The target is a putative heme iron utilization protein from Actinomycetota, possibly a single domain of it. Its binding site is helical, with a stretch rich in histidine and aspartate lying beside a hydrophobic patch flanked by arginines.

Target sequence: MSNPFTADVIAAITKHMNHDHADDTLLICRGVGGRPTATAARMLTFDGDGGDYAVTVDGTEEEIRIPWERPLRERPEVRPEIVRLYRESAAALHARA

Starting minibinder, 63 residues: QALSLLMLDYAIEQEEQGEGEGYAPPETIDQALAYQLATARSPRHRRVALRLRRRFRRAVRRQ

Computed backbone of the complex, before any changes:
């Protein structure tokens, strides 16, 4: 068992991201996730090494994996990393424009 | 770039915890909330922004 996060923690965080932060999740998948034309995204799960996302590109759903910058082990580390991924994605997409 | 709902959520959490070095200055948070409310494209987006603003105002009042 290599995932340091419990099912309850994973469910709480992914539900929050998908319910309240769907647009931000889409931007992360467009930026760091490398799918700039994605039209929808949701966070499926995560572990200590990264998160798995479902993204819709040209009407087709695919799964992608976005690694954390460093291994995470505790719940308080997750939100700052998601925020970092957002900031990097926003910067990357702005540079492409 | 303006603070997104995700960044605002995190910044407000830091204000609620009372940490000296928050993610963003309180004036920046207030301005970003106003922007999010003015530009919200969906009822869900606006509802989240309103919830965040209530949380922020409560957190600042405690200090």

All structures and effects on binding described here are computed, not measured. In the starting model, binder helix 1 places L6 among target M17, H21, D24, I82, V83 and Y86, while binder D9 and E13 pair with target R79. Binder helix 3 meets target H19 and D20. Each step is made from, and compared with, the template, meaning the best design so far. Substitutions are carried forward only where stated.

## Step 1: S4H

S4H sharply reduces predicted binding. Binder S4, in the loop before helix 1, rests against target Y86, whereas the variant cannot be placed reliably. The position may have too little room for an imidazole ring.

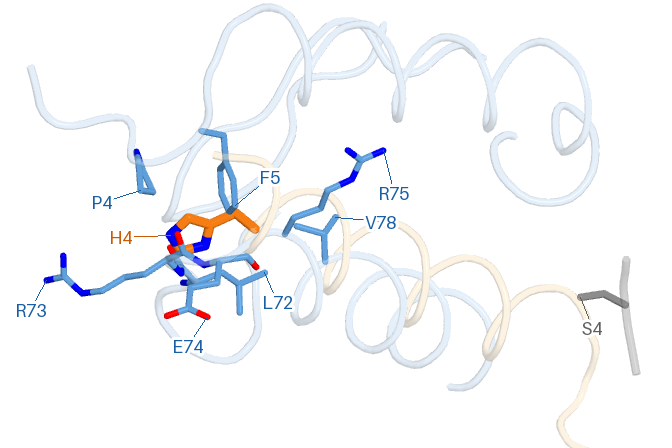
S4H overlaid on the template pose near target F5, R73, E74 and R75, with the old side chain gray, the new one orange and target residues blue. Throughout, dashed lines are the polar contacts of just the one model drawn; the text follows the consensus of the predictions, so the two can differ.

## Step 2: S4V, E13Y, R44Y, R51K

With S4V, E13Y, R44Y and R51K, predicted affinity falls steeply. In the template these positions meet target Y86, R79, H19 and D20, respectively; the variant has no dependable binding mode. Tyrosine cannot reproduce the salt bridge from binder E13 to target R79, although that effect is not isolated.

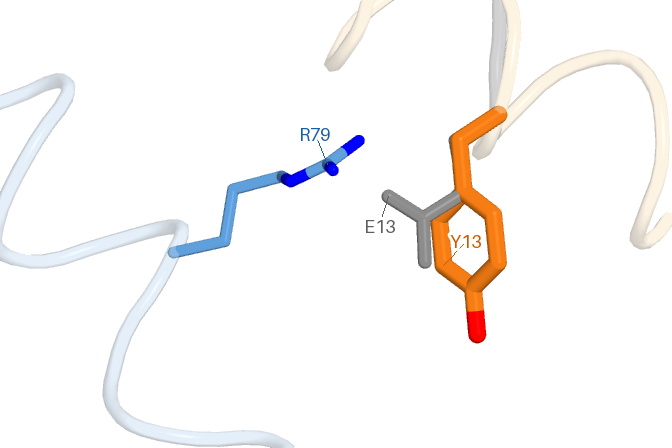
E13Y overlaid on the template pose, beside target R79.

## Step 3: L5A

L5A makes the design much less likely to bind, by the model. Binder L5 only grazes target D20, H21 and D24, so its contacts do not explain why the pose becomes uncertain. Leucine may instead help to seat helix 1 within the binder.

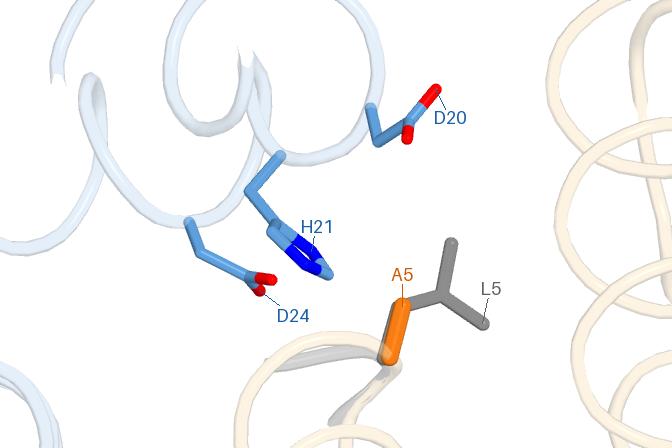
L5A with target D20, H21 and D24.

## Step 4: V48I

V48I leaves predicted binding essentially unchanged, and the template keeps valine. Either side chain lies against target D20 from helix 3, suggesting that an extra carbon fits but adds little.

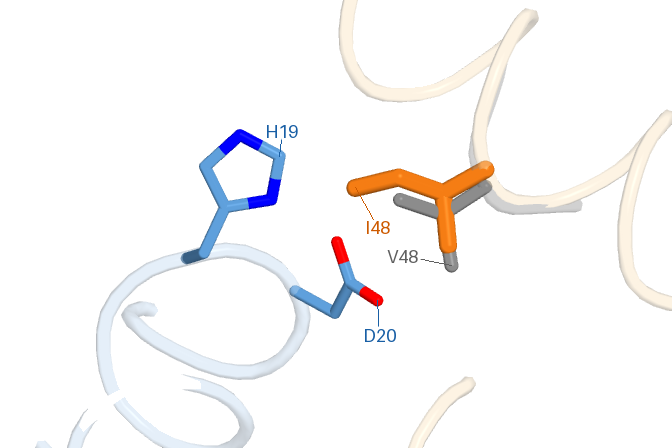
V48I with target H19 and D20.

## Step 5: L6A, D9L, R44Q, V48L

The modelled interface deteriorates severely with L6A, D9L, R44Q and V48L, and no reliable pose remains. Alanine would underfill the pocket occupied by binder L6. Leucine cannot replace the hydrogen bonds from binder D9 to target H16 and H21, or its salt bridge to R79. The helix 3 substitutions may also contribute.

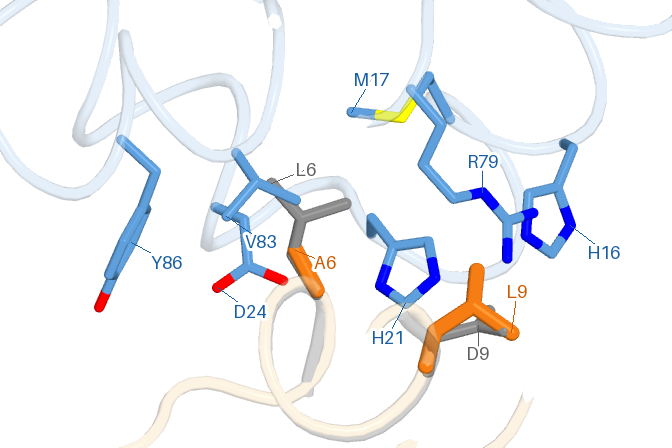
L6A and D9L overlaid on the template pose, among target H16, M17, H21, D24, R79, V83 and Y86.

## Step 6: L5F, V48A

Together, L5F and V48A are predicted to weaken binding greatly. The first enlarges a residue at the interface margin, and the second trims one that touches target D20. With the variant's placement uncertain, the cause is unresolved.

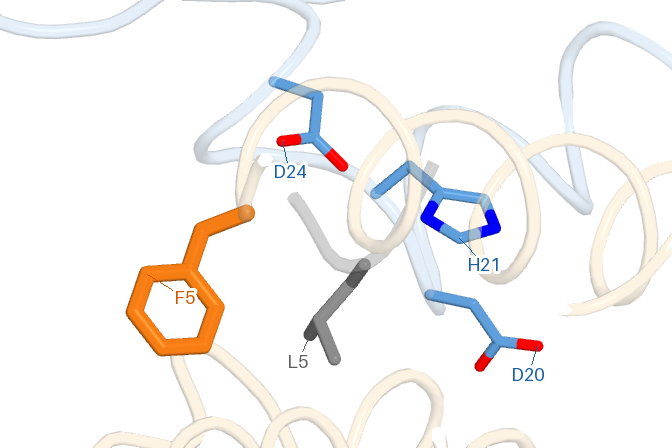
L5F overlaid on the template pose, near target D20, H21 and D24.

## Step 7: Y10L

Predicted affinity falls with Y10L. Binder Y10 covers target R79, P80 and V83 from helix 1, and the variant lacks a well-defined pose. A flat ring probably suits this surface better than a smaller, branched side chain.

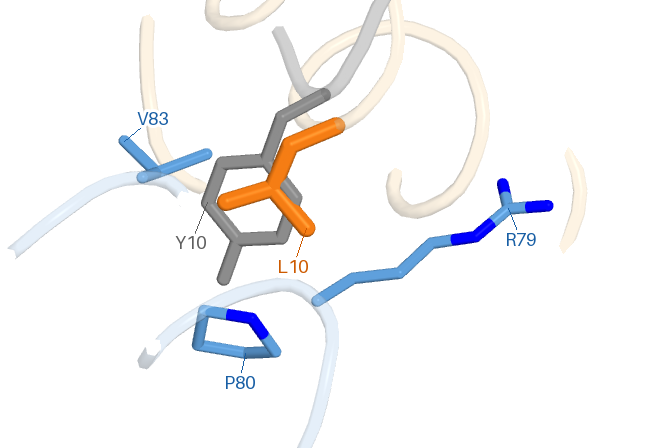
Y10L with target R79, P80 and V83.

## Step 8: D9E, E15I

With D9E and E15I, the modelled interface improves, and both enter the template. Binder E9 keeps the hydrogen bonds to target H16 and H21 and the salt bridge to R79, and now also packs against H16 and R79. Binder M7 gains contact with target V83, while Y23 loses it and E13 loses its packing against target R79. Glutamate's longer reach is a plausible cause, since position 15 makes no persistent target contact, but the substitutions are not tested separately.

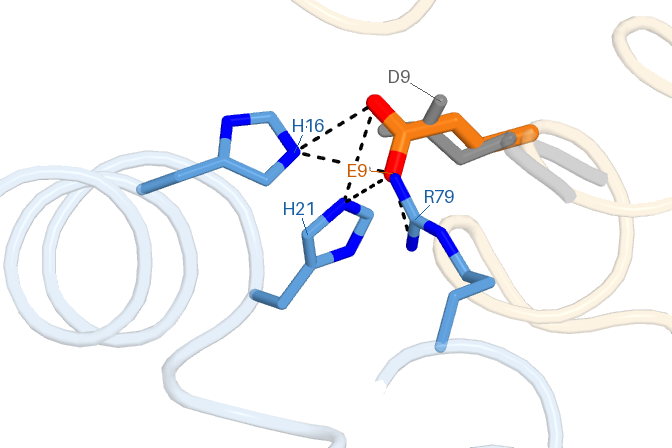
D9E with target H16, H21 and R79.

## Step 9: Y10R

Y10R is predicted to weaken binding substantially. The template's tyrosine lies on target R79 and V83, whereas the variant has no trustworthy placement. Alongside Y10L, this suggests that the ring matters, with repulsion from target R79 a possible added penalty.

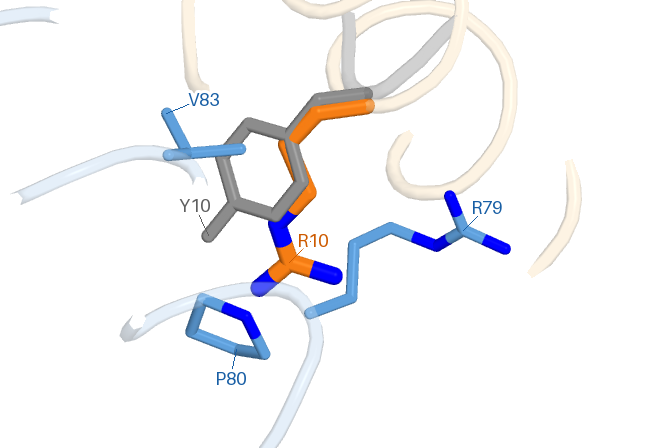
Y10R with target R79, P80 and V83.

## Step 10: E9Q

Predicted binding is greatly reduced by E9Q, and the pose becomes uncertain. Binder E9 engages target H16, H21 and R79. Glutamine is similar in size and can form hydrogen bonds but no salt bridge, which points to negative charge as important in this polar cluster.

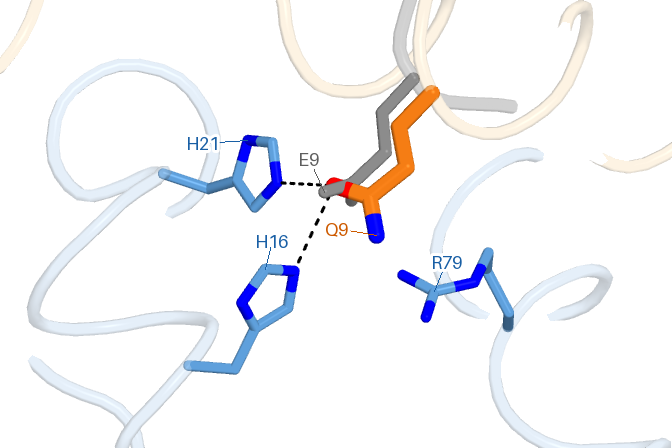
E9Q with target H16, H21 and R79.

## Step 11: S4V, M7Q, Y10V, R51K

A variant carrying S4V, M7Q, Y10V and R51K is far less likely to bind, by the model. The original residues contact target D20, D24, R79, V83, Y86 and R87; their replacements cannot be positioned with confidence. Loss of the binder Y10 ring is a reasonable suspect, but any of the substitutions could contribute.

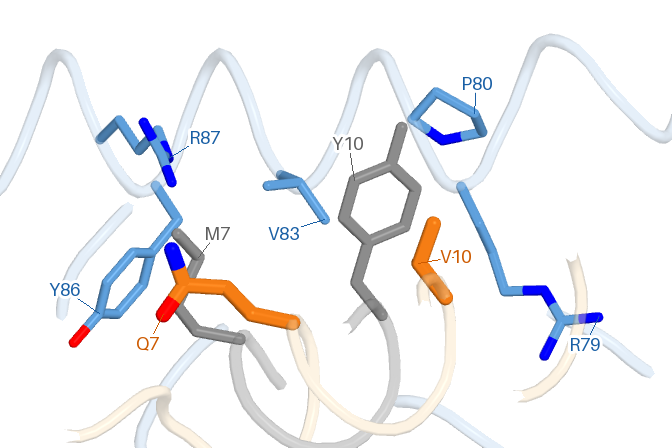
Y10V and M7Q with target R79, P80, V83, Y86 and R87.

## Step 12: M7E

Predicted affinity rises with M7E, which joins the template. On helix 1, methionine touches target V83, Y86 and R87, while glutamate retains only Y86, and binder Y23 returns to target V83. An acid near target R87 may be electrostatically favorable, although no salt bridge appears at this step.

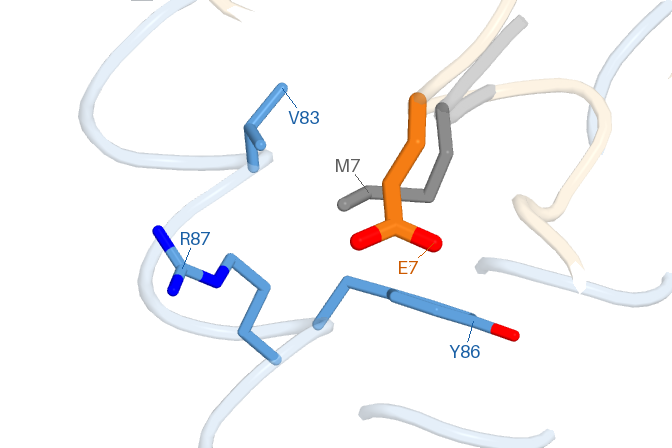
M7E with target V83, Y86 and R87.

## Step 13: Y23I, P25S, E27A, A32S

Y23I, P25S, E27A and A32S are jointly predicted to strengthen binding, and all are carried forward. Binder loop residue 23 keeps its contact with target R87 but gives up V83, and binder E7 now lies against R87 too. The other positions, in the loop and helix 2, have no lasting target contact. The contacts do not clearly account for the gain.

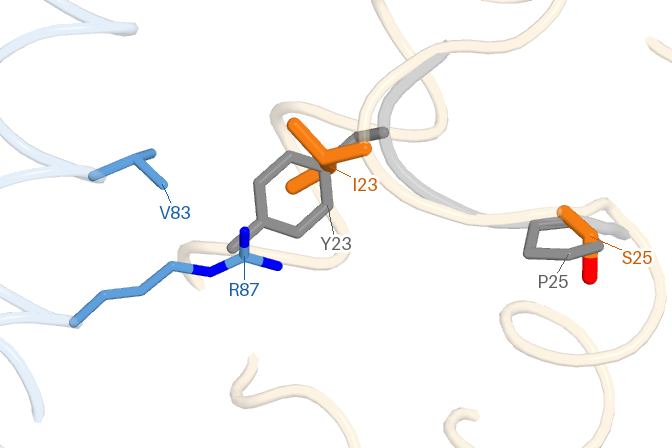
Y23I and P25S with target V83 and R87.

## Step 14: R44Y

R44Y reduces predicted binding. On helix 3, both side chains lean on target H19 and hydrogen-bond to its backbone, and tyrosine adds a bond to the D20 backbone. These contacts do not explain the decline; arginine's charge may better suit the acidic target surface nearby.

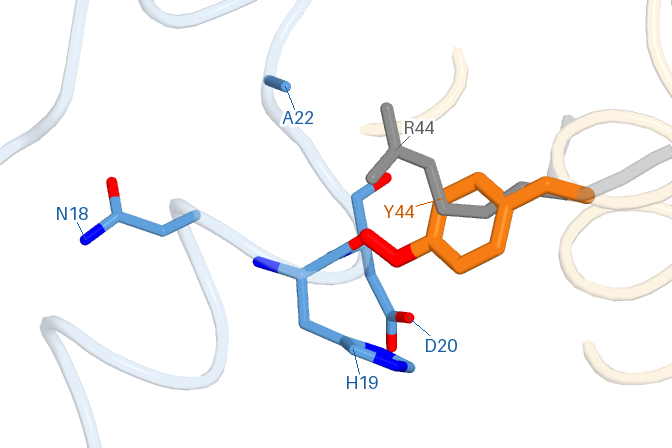
R44Y with target N18, H19, D20 and A22.

## Step 15: S4G, E13D, I23M, R41M

The modelled interface deteriorates with S4G, E13D, I23M and R41M. Binder G4 scarcely reaches target Y86, and D13 keeps the salt bridge to target R79 without the packing. Binder residue 23 shifts from target R87 to V83, and loop residue 41 loses its salt bridge to target D23. These losses may add up, but none is isolated.

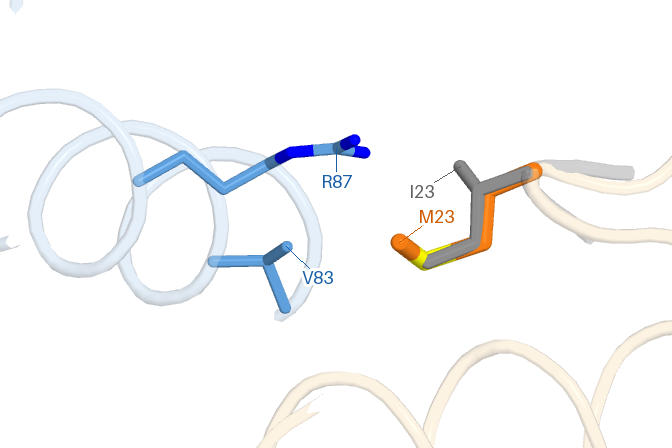
I23M with target V83 and R87.

## Step 16: S4K, L6W, E9H, H45K

With S4K, L6W, E9H and H45K, predicted affinity falls sharply, leaving no credible pose. Tryptophan may overfill the pocket around binder L6, and histidine removes the acid facing target R79. Lysine also adds bulk at position 4, whereas binder H45 only brushes target D23 in the template. The individual effects cannot be separated.

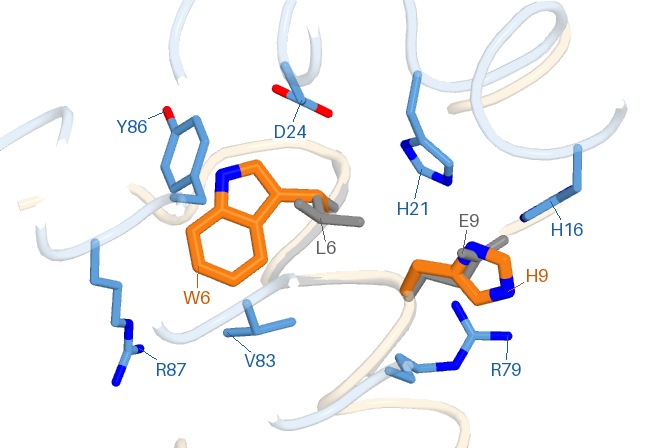
L6W and E9H overlaid on the template pose, among target H16, H21, D24, R79, V83 and Y86.

## Step 17: E9S, R44N

E9S with R44N makes binding less likely, by the model. Binder S9 hydrogen-bonds to target R79 but lacks the salt bridge and the contacts with H16 and H21. Binder N44 keeps the bond to the target H19 backbone without the packing. Either loss may matter, yet the pose survives, so an acid at position 9 appears favored but not indispensable.

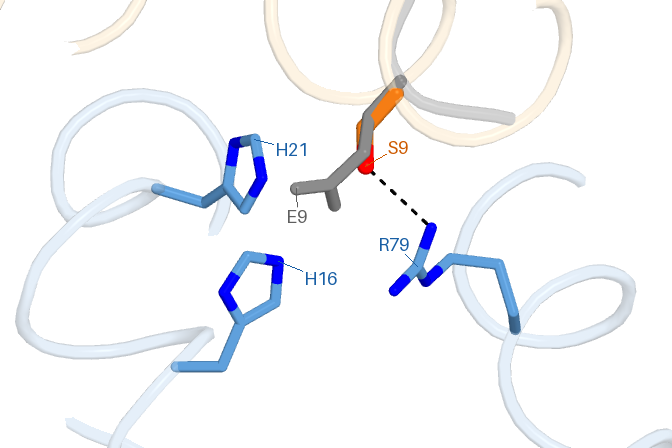
E9S with target H16, H21 and R79.

## Step 18: L33I, H45E

Predicted binding is reduced by L33I and H45E. On helix 3, a glancing histidine contact gives way to a carboxylate close to target D23, suggesting repulsion. Binder position 33 makes no consistent target contact, although an effect on helix 2 cannot be excluded.

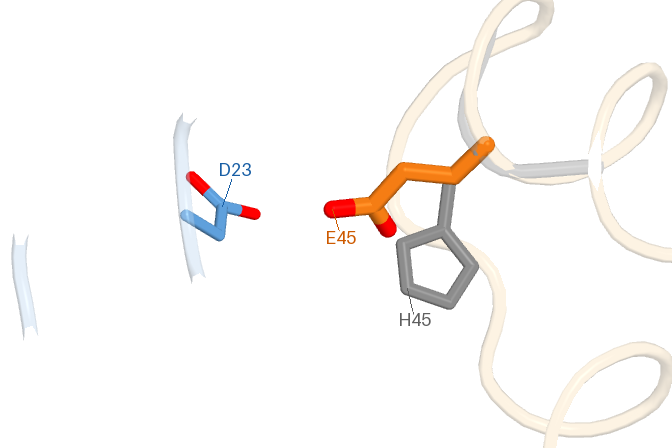
H45E with target D23.

## The resulting design and the target's preferences

The best design is the template from step 13, which carries M7E, D9E, E15I, Y23I, P25S, E27A and A32S. Its predicted binding is greatly improved over the start, and its interface is modelled with confidence.

Final sequence: QALSLLELEYAIEQIEQGEGEGIASPATIDQSLAYQLATARSPRHRRVALRLRRRFRRAVRRQ

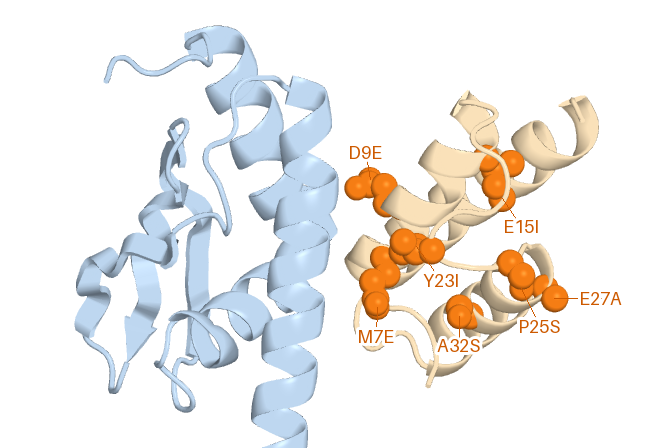
The final complex, with the target pale blue, the binder pale orange and side chains that differ from the start as orange spheres.

The predictions favor a helix 1 with a hydrophobic center bordered by acids. Binder L6 fills the pocket between target M17, I82, V83 and Y86, although it is never varied alone, and aromatic Y10 covers target R79, P80 and V83. Binder E9 links target H16, H21 and R79, while E13 and E7 form salt bridges to target R79 and R87, respectively, in the final model. On the other side of the site, positive charge appears preferred: binder R41 and R51 pair with target D23 and D20, and R44 holds target H19. Valine or isoleucine serves at binder position 48.

The predictions disfavor histidine in place of the small S4, shortening L5, replacing E9 with glutamine, exchanging the Y10 ring for leucine or arginine, and tyrosine at position 44. More tentatively, they argue against resizing binder L6 and against placing like charges beside target R79 or D23.